# Interface edits in a minibinder against a mycobacterial DUF732 protein

The target was a DUF732 domain-containing protein from Mycobacterium.

Target sequence: MVATPTPPAHADEDSYIATLDVMGVPYRNRSAAIQFGNVLCRELESGTPFGALVDLTTSDGYYSAYQAKALIGAAVGGLCPQEQASVPTE

Starting binder: MSKKERQVVLVKRGLNRLILKMLKANIFNPEGASEEQKSVIRKAIELAERAVKIIKEGSDEEAEEAYEEAMRKFEEYEKALDEAIKKAQ

Predicted structure:
Amino acid sequence: MVATPTPPAHADEDSYIATLDVMGVPYRNRSAAIQFGNVLCRELESGTPFGALVDLTTSDGYYSAYQAKALIGAAVGGLCPQEQASVPTE
Amino acid sequence: MSKKERQVVLVKRGLNRLILKMLKANIFNPEGASEEQKSVIRKAIELAERAVKIIKEGSDEEAEEAYEEAMRKFEEYEKALDEAIKKAQ
């Protein structure tokens, strides 16, 4: 078994992007998607409840509720795992 | 949480929501946000940074003034951002 090398400096970001790609969540480019995810993480960190964050994410019609939930879940899993408790288990 | 800590949270949240609006508006735009949109956000960032500094370092009266000014300016910046988004369409 070959020992796994140290992950790249952006390994958590790669996991986040891969999740968005698998889930079919659209984004303009990698940098924009990461910025978006960091904003979502900061909202959760500040105490915004999950449902309110879904509403904020969908409020202008660019994302569906399913896309918003996928985006928030991906951001938590890849960018801010300390916020895992903020995301409902489904 | 103290009043000042809550004020800092709310200022940062106000900024984050402006950034979110800009990012959502440009999800399908290959060129990204216009220079006008980015200018509004840059001003909002500078405002939030100044407000947070005053809230943390100033008197309770100075903190309250900085907080209320930041909230008022975020409303102005949201309107400016909405206009800039419309122009880019």

All structures and outcomes were computed, and none was measured by experiment.

## Round 1: K21N and G32R

Binder K21, in the first helix, grazed target D60, and G32, in the following loop, grazed target R28. The K21N and G32R changes were predicted to hurt binding severely, and the starting design remained the running best. No reliable complex emerged. The edits removed a positive charge near an aspartate and added one near an arginine, so either could have been unfavorable.

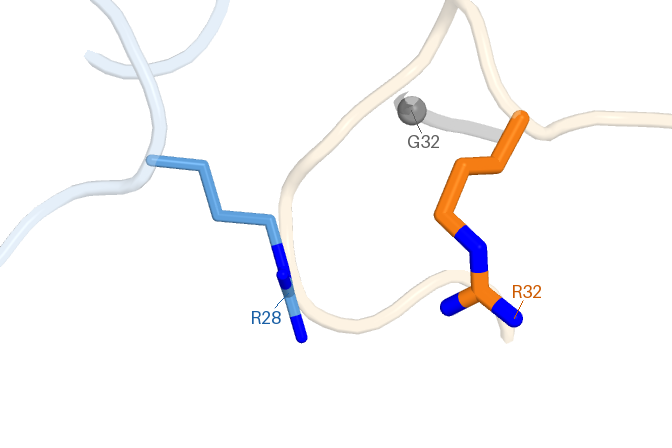
G32R beside target R28, with the old side chain in gray, the new one in orange and the target in blue. Only one of the repeated predictions is pictured each time, with dashes for its possible hydrogen bonds; some don't hold up in repeat predictions, and the text doesn't count them.

## Round 2: L20F, L23F and Q89K

In the binder's first helix, L20 lay against target F36, V39 and L56, and L23 against target Q35 and F36. The terminal Q89 only brushed target Y62. When L20F, L23F and Q89K were introduced into the running best, predicted binding was greatly weakened, and they were discarded. The binder could not be placed with confidence. Aromatic rings may have been too bulky where the leucines met the target helix, although no edit was isolated.

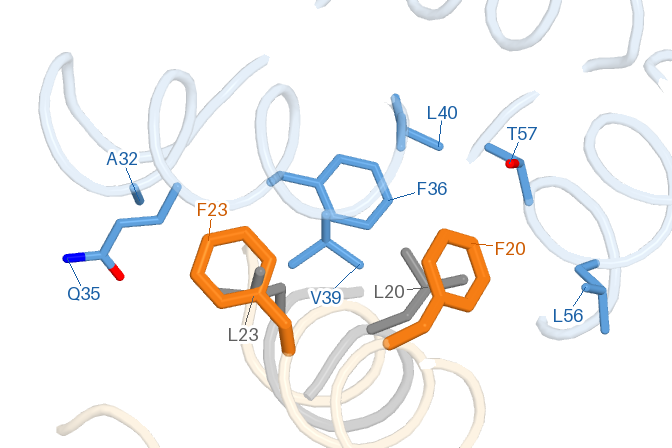
L20F and L23F with target Q35, F36, V39 and L56.

## Round 3: K3L and F28L

Binder K3, early in the first helix, had no consistent target contact, while loop residue F28 rested on target P26. Given K3L and F28L, predicted binding rose, and this variant became the running best. Neither leucine held a steady contact. Elsewhere, binder N16 gained packing on target V39 and hydrogen bonds to its backbone and to E43, while binder L20 lost target L56. The benefit may have come from a small shift of the helix, but the contacts did not show which edit was responsible.

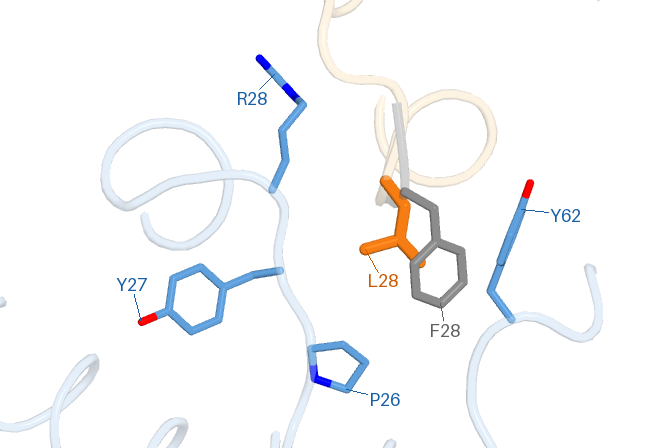
F28L with target P26, Y27, R28 and Y62.

## Round 4: N16D, R17S and I27L

Binder N16 packed on target V39 and hydrogen-bonded to its backbone and to R42 and E43. Its helical neighbor R17 formed a salt bridge with target E43 and a hydrogen bond with T48. In the binder loop, I27 contacted target F36, Y62 and Y63. Together, N16D, R17S and I27L were predicted to enhance affinity, and all were carried forward.

D16 formed a salt bridge with target R42 and packed on V39 and E43, despite sharing the charge of E43. S17 only grazed target L56, but binder R13 took over the salt bridge to E43 and packed on L56. Binder K21 settled against target D60, while binder V9 and R13 lost target S46. L27 packed on target Y27, A32, A33, F36 and Y63 and made backbone hydrogen bonds with R28 and N29. The new charge pairing and the better-seated loop were both plausible sources of the gain.

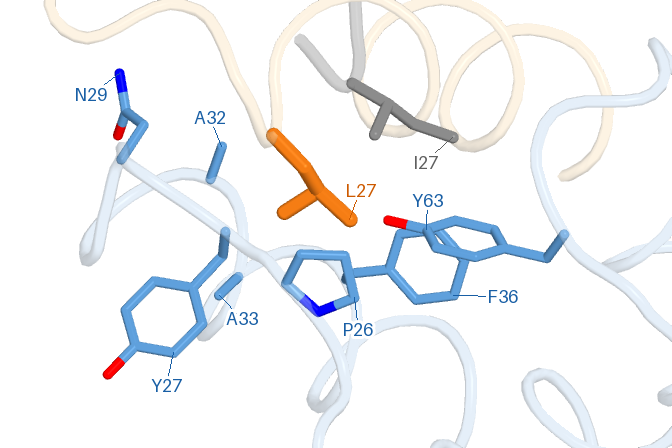
I27L with target Y27, A32, A33, F36 and Y63.

## Round 5: L27Y and E31D

Binder L27 sat among target Y27, A32, A33, F36 and Y63, whereas E31, in the same loop, just reached target N29. The L27Y and E31D changes were predicted to hurt binding badly and were not kept. No dependable pose was obtained. Tyrosine may have fitted the leucine's space poorly, although this round could not separate the edits.

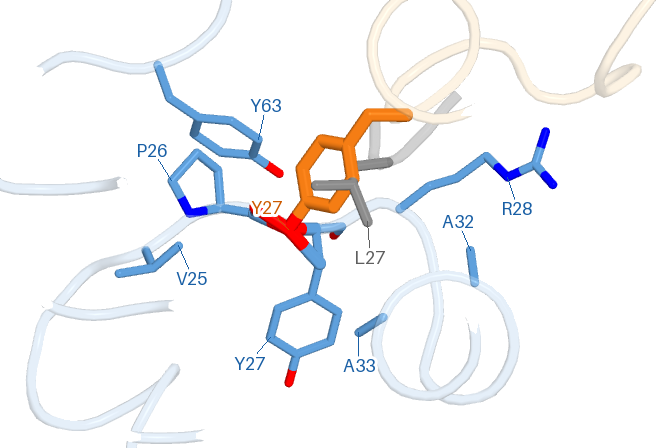
L27Y with target Y27, A32, A33 and Y63.

## Round 6: D16N and L28F

Binder D16 paired with target R42 and lay against V39 and E43, and binder L28 now rested on target P26 and Y27. When D16N and L28F restored the original residues at these positions, predicted binding was sharply weakened, and the running best stood. The complex was too uncertain to assign contacts. Asparagine had been tolerated alongside binder R17, but the rearranged interface may have come to depend on the aspartate's salt bridge.

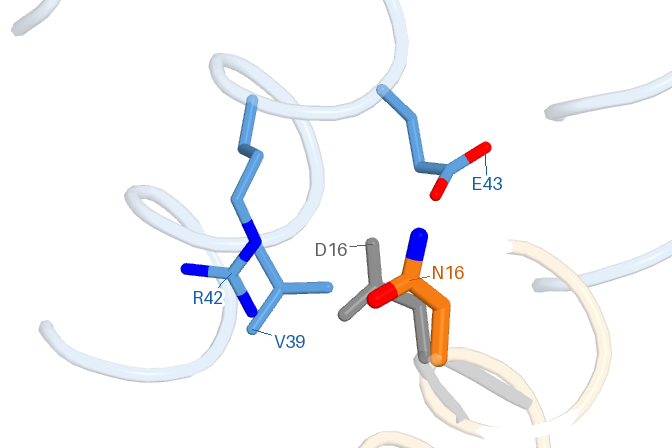
D16N, overlaid on the pose of the running best, with target V39, R42 and E43.

## Round 7: L23P

Binder L23, late in the first helix, packed against target A32, Q35 and F36. Given L23P alone, predicted binding dropped steeply, and the leucine was retained. The variant had no credible docked position. Proline lacks the backbone NH that a helix needs and has less nonpolar reach than leucine, so it probably disturbed both the helix and its packing.

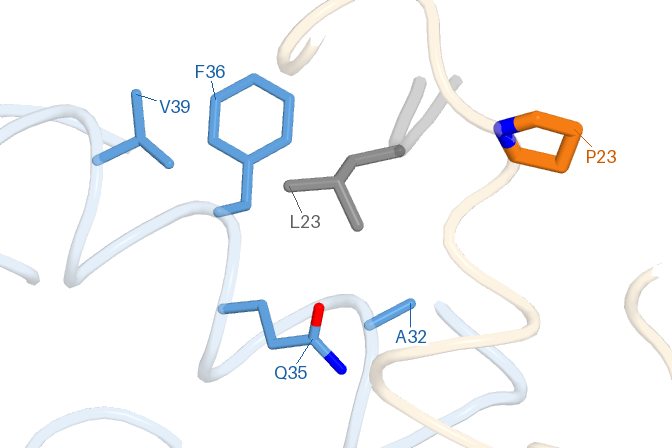
L23P, overlaid on the pose of the running best, with target A32, Q35, F36 and V39.

## Round 8: L27Y

L27Y was next tested alone, replacing the binder leucine that contacted target Y27, A32, A33, F36 and Y63. The edit was predicted to reduce affinity and was dropped. The tyrosine packed on target P26, Y62 and Y63, away from A32, A33 and F36, and kept its backbone bond to R28 but not to N29. Binder R13 gained a hydrogen bond to target T48, but binder L23 lost target A32 and binder L28 lost P26 and Y27. The larger ring apparently displaced the loop. The penalty was milder than in round 5, suggesting that E31D had added to that loss.

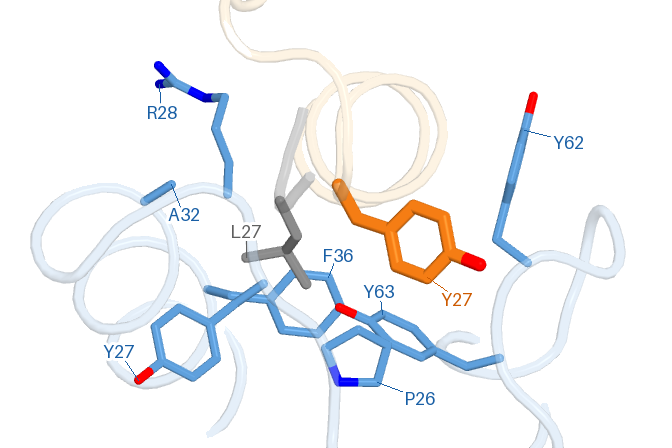
L27Y with target P26, R28, F36, Y62 and Y63.

## Round 9: K24E and P30L

Binder K24, near the end of the first helix, lay along target F36, Y62 and Y63. It also hydrogen-bonded to the backbone of target L56 and S59 and to the S59 side chain, and formed a salt bridge with D60. In the binder loop, P30 packed on target R28 and made a backbone hydrogen bond to N29. The K24E and P30L changes were predicted to hurt binding heavily, and neither was adopted.

E24 still touched target F36 and Y62, but lost the hydrogen bonds and placed a negative charge beside D60. L30 kept only the packing on target R28, and binder A25 lost target Y62. Charge reversal at a site suited to lysine was the likelier cause, though P30L may have contributed.

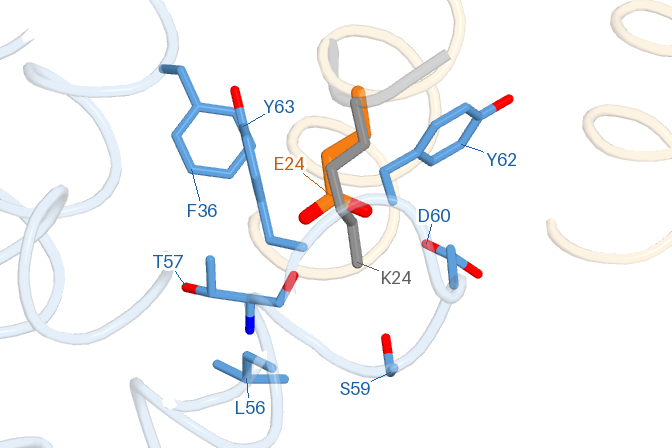
K24E with target F36, L56, S59, D60, Y62 and Y63.

## Round 10: L20K

Binder L20 covered F36 and V39 on the target helix. When L20K was introduced into the running best, predicted binding was greatly weakened, and the edit was rejected. No trustworthy pose resulted. Burying a charge against this nonpolar patch would cost hydration, which probably explained the preference for leucine.

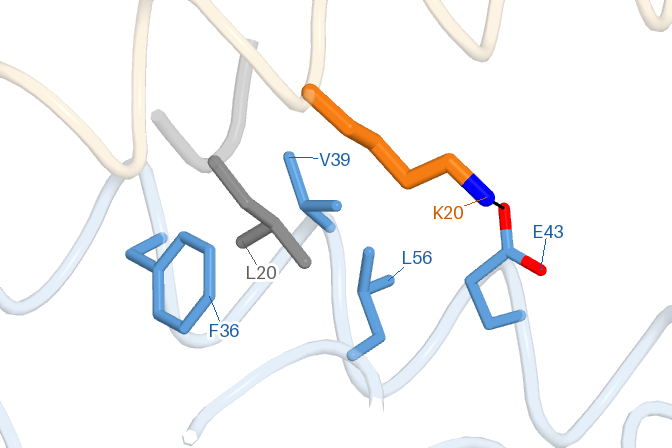
L20K with target F36, V39, E43 and L56.

## Round 11: L20E, L23M and K24D

Binder L20 and L23 together covered target A32, Q35, F36 and V39, while K24 held the polar site around target S59 and D60. Given L20E, L23M and K24D, predicted binding fell sharply, leaving the running best unchanged. The binder's position could not be resolved. Acids facing the nonpolar patch and target D60 were both likely liabilities, so little could be concluded about the methionine.

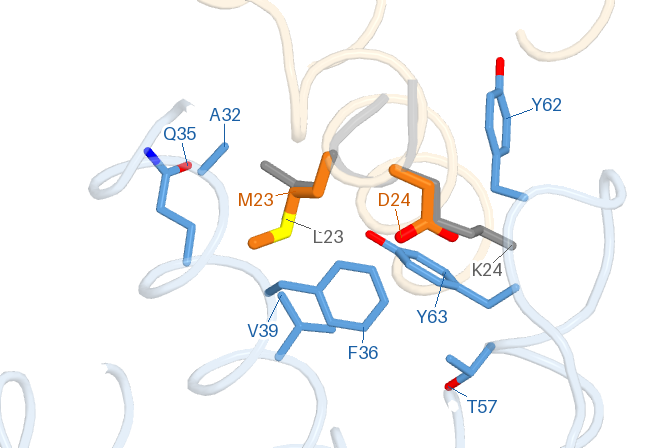
K24D and L23M, overlaid on the pose of the running best, with target Q35, F36, Y62 and Y63.

## Round 12: L28F

Binder loop residue L28 lay on target P26 and Y27. On its own, L28F was predicted to enhance affinity strongly, and it gave the new running best. F28 packed only on target P26. Binder R13 gained a hydrogen bond to target T48, and binder P30 a backbone bond to target R28. Binder L23 lost target A32, and L27 lost its backbone bonds to target R28 and N29.

Aromatic rings often pack well on proline, but these contacts did not fully explain the size of the gain. The result implicated D16N in the loss in round 6. It also suggested that the gain in round 3 came from K3L, or that the preference at position 28 depended on the surrounding sequence.

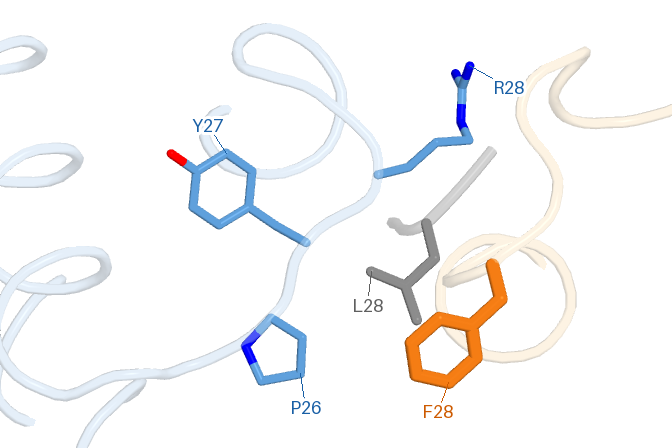
L28F with target P26, Y27 and R28.

## Round 13: R13N, I19K and E31Q

Binder R13 formed a salt bridge with target E43, hydrogen-bonded to T48 and packed on L56. In the same helix, I19 skimmed target Q35, V39 and R42, while loop residue E31 grazed target R28. The R13N, I19K and E31Q changes were predicted to hurt binding severely and were set aside. No reliable complex formed. Asparagine lacked arginine's charge and reach, and the new lysine may have been repelled by target R42, but the effects were not separated.

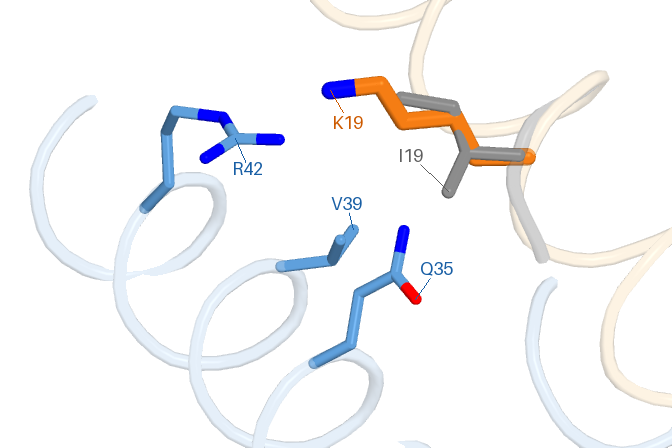
I19K, overlaid on the pose of the running best, with target Q35, V39 and R42.

## Round 14: K21R and L27A

Binder K21 now formed a salt bridge with target D60, and binder L27 packed on target P26, Y27 and Y63. When K21R and L27A were introduced, predicted binding was much weakened, and the running best was kept. R21 preserved the salt bridge, whereas A27 lost the side-chain packing and made only a backbone bond with target R28. Binder K24 gained contact with target T57 but lost its bond to the S59 backbone. The missing nonpolar bulk at position 27 was the more probable cause.

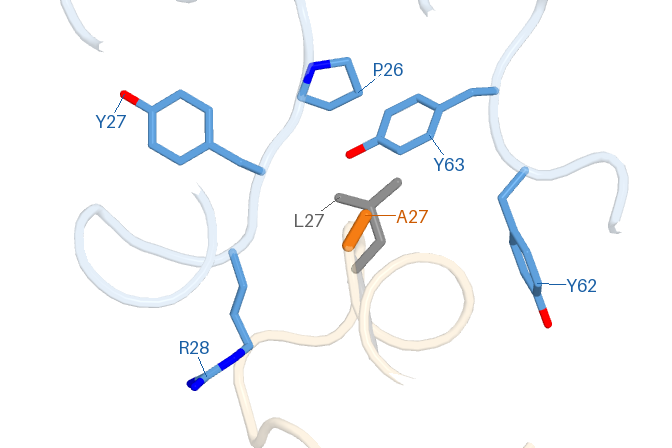
L27A with target P26, Y27, R28 and Y63.

## Round 15: V9L, K12Y and K24H

Along the binder's first helix, V9 and K12 made marginal contact with target S46 and E43, respectively, while K24 bonded to target L56, S59 and D60. Given V9L, K12Y and K24H, predicted binding dropped markedly, and none was retained. The pose was indeterminate. Histidine, shorter and mostly uncharged, was unlikely to reproduce the lysine's bonds, although the other edits could also have interfered.

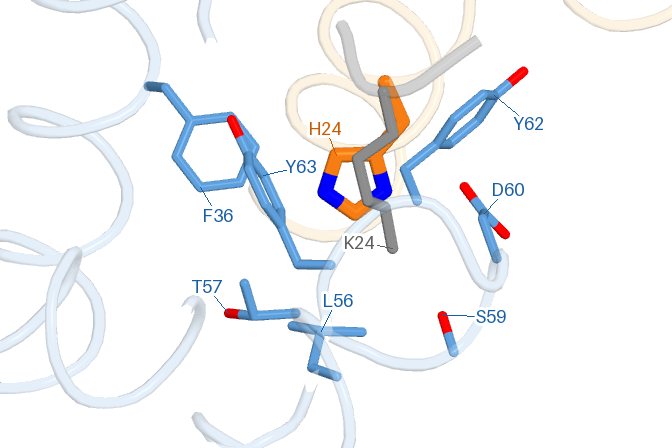
K24H with target F36, L56, S59, D60, Y62 and Y63.

## Round 16: R13E and K24F

Binder R13 and K24 formed salt bridges with target E43 and D60, respectively. The combination of R13E and K24F was predicted to reduce affinity greatly and was discarded. No convincing pose was found. Glutamate would be expected to repel target E43, and phenylalanine, though compatible with the nearby aromatic rings, could not supply the lysine's polar bonds. Either might have sufficed.

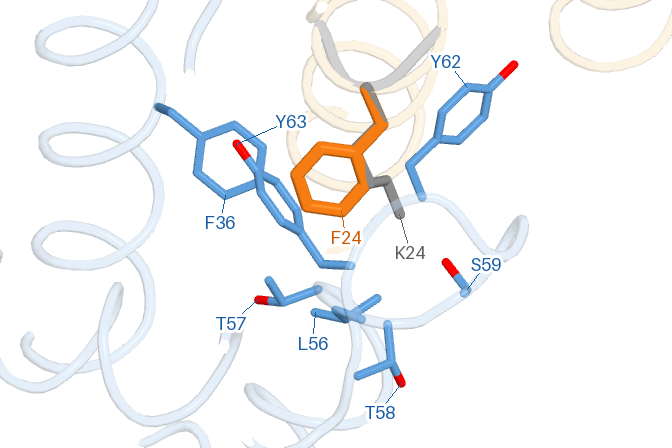
K24F, overlaid on the pose of the running best, with target F36, S59, Y62 and Y63.

## Round 17: N29T and E31D

Binder loop residues N29 and E31 each made only glancing contact with target R28. The N29T and E31D changes were predicted to be about neutral for binding, and the running best was not replaced. T29 and D31 remained just as peripheral. Binder R13 gained packing on target T48, while binder L27 lost target P26. These modest edits were probably tolerated because neither side chain carried much of the interface.

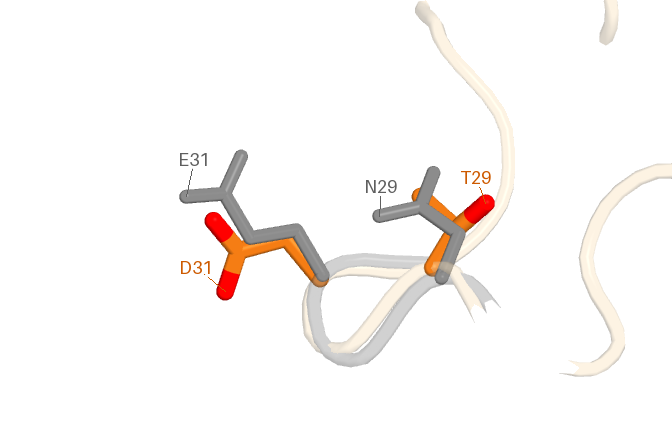
N29T and E31D, with no target residue close enough to be drawn.

## Round 18: K21E and K24R

Binder K21 and K24 both paired with target D60, and K24 also lay along target F36, Y62 and Y63. When K21E and K24R were introduced into the running best, predicted binding was strongly weakened, and both lysines were kept. The binder could not be docked with confidence. Glutamate probably repelled D60, and arginine's broad tip may have fitted the lysine's site poorly, but neither edit was tested alone.

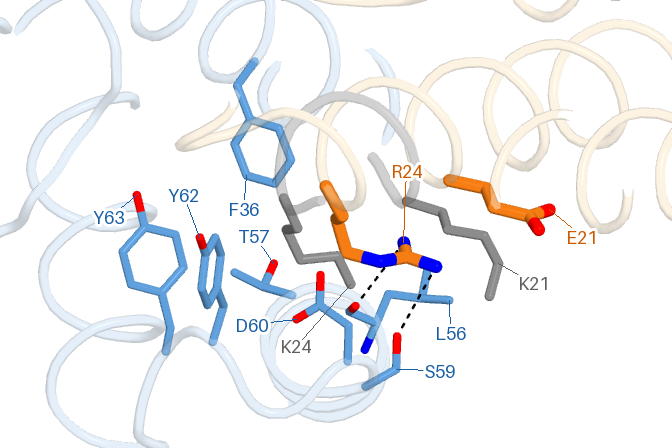
K24R and K21E with target F36, S59, D60, Y62 and Y63.

## Overall best design

The design from round 12 was the best overall, with a confidently modelled interface and far better predicted binding than the start. It carried K3L, N16D, R17S and I27L, with position 28 returned to phenylalanine.

Final binder: MSLKERQVVLVKRGLDSLILKMLKANLFNPEGASEEQKSVIRKAIELAERAVKIIKEGSDEEAEEAYEEAMRKFEEYEKALDEAIKKAQ

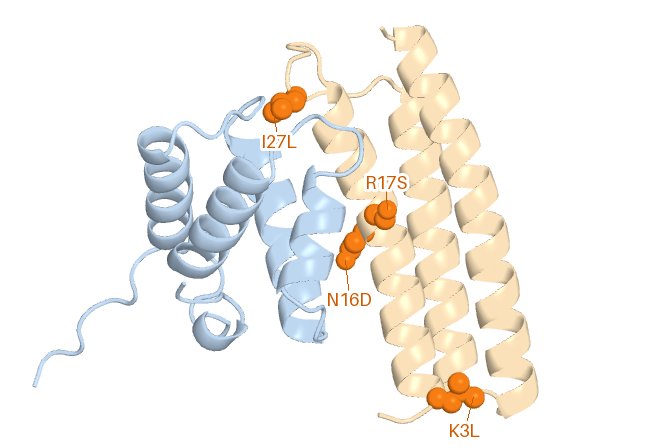
The final complex, with the target in pale blue, the binder in pale orange and side chains that differ from the start as orange spheres.

## What the predictions favored against this target

The predictions favored a binder helix with a nonpolar center and matched charges on either side. Leucines at binder positions 20 and 23 covered target Q35, F36 and V39. On one side, binder R13 paired with target E43 and binder D16 with target R42. On the other, binder K21 and K24 paired with target D60, and K24 combined aromatic packing with hydrogen bonds to target L56 and S59. Every variant that replaced K24 was predicted to bind far worse, although each carried other edits.

In the binder loop, the predictions favored a medium-sized aliphatic residue at position 27, with leucine packing on target P26, Y27 and Y63. Once D16, S17 and L27 were present, they favored phenylalanine at position 28 against target P26. Positions 29 and 31 accepted modest edits in the final design.

Single edits argued against lysine at binder position 20, proline at 23 and tyrosine at 27. Less directly, combined edits argued against aromatic rings at 20 and 23, alanine at 27, loss of the charge at 13 or 16, and acidic side chains facing the nonpolar patch or target D60.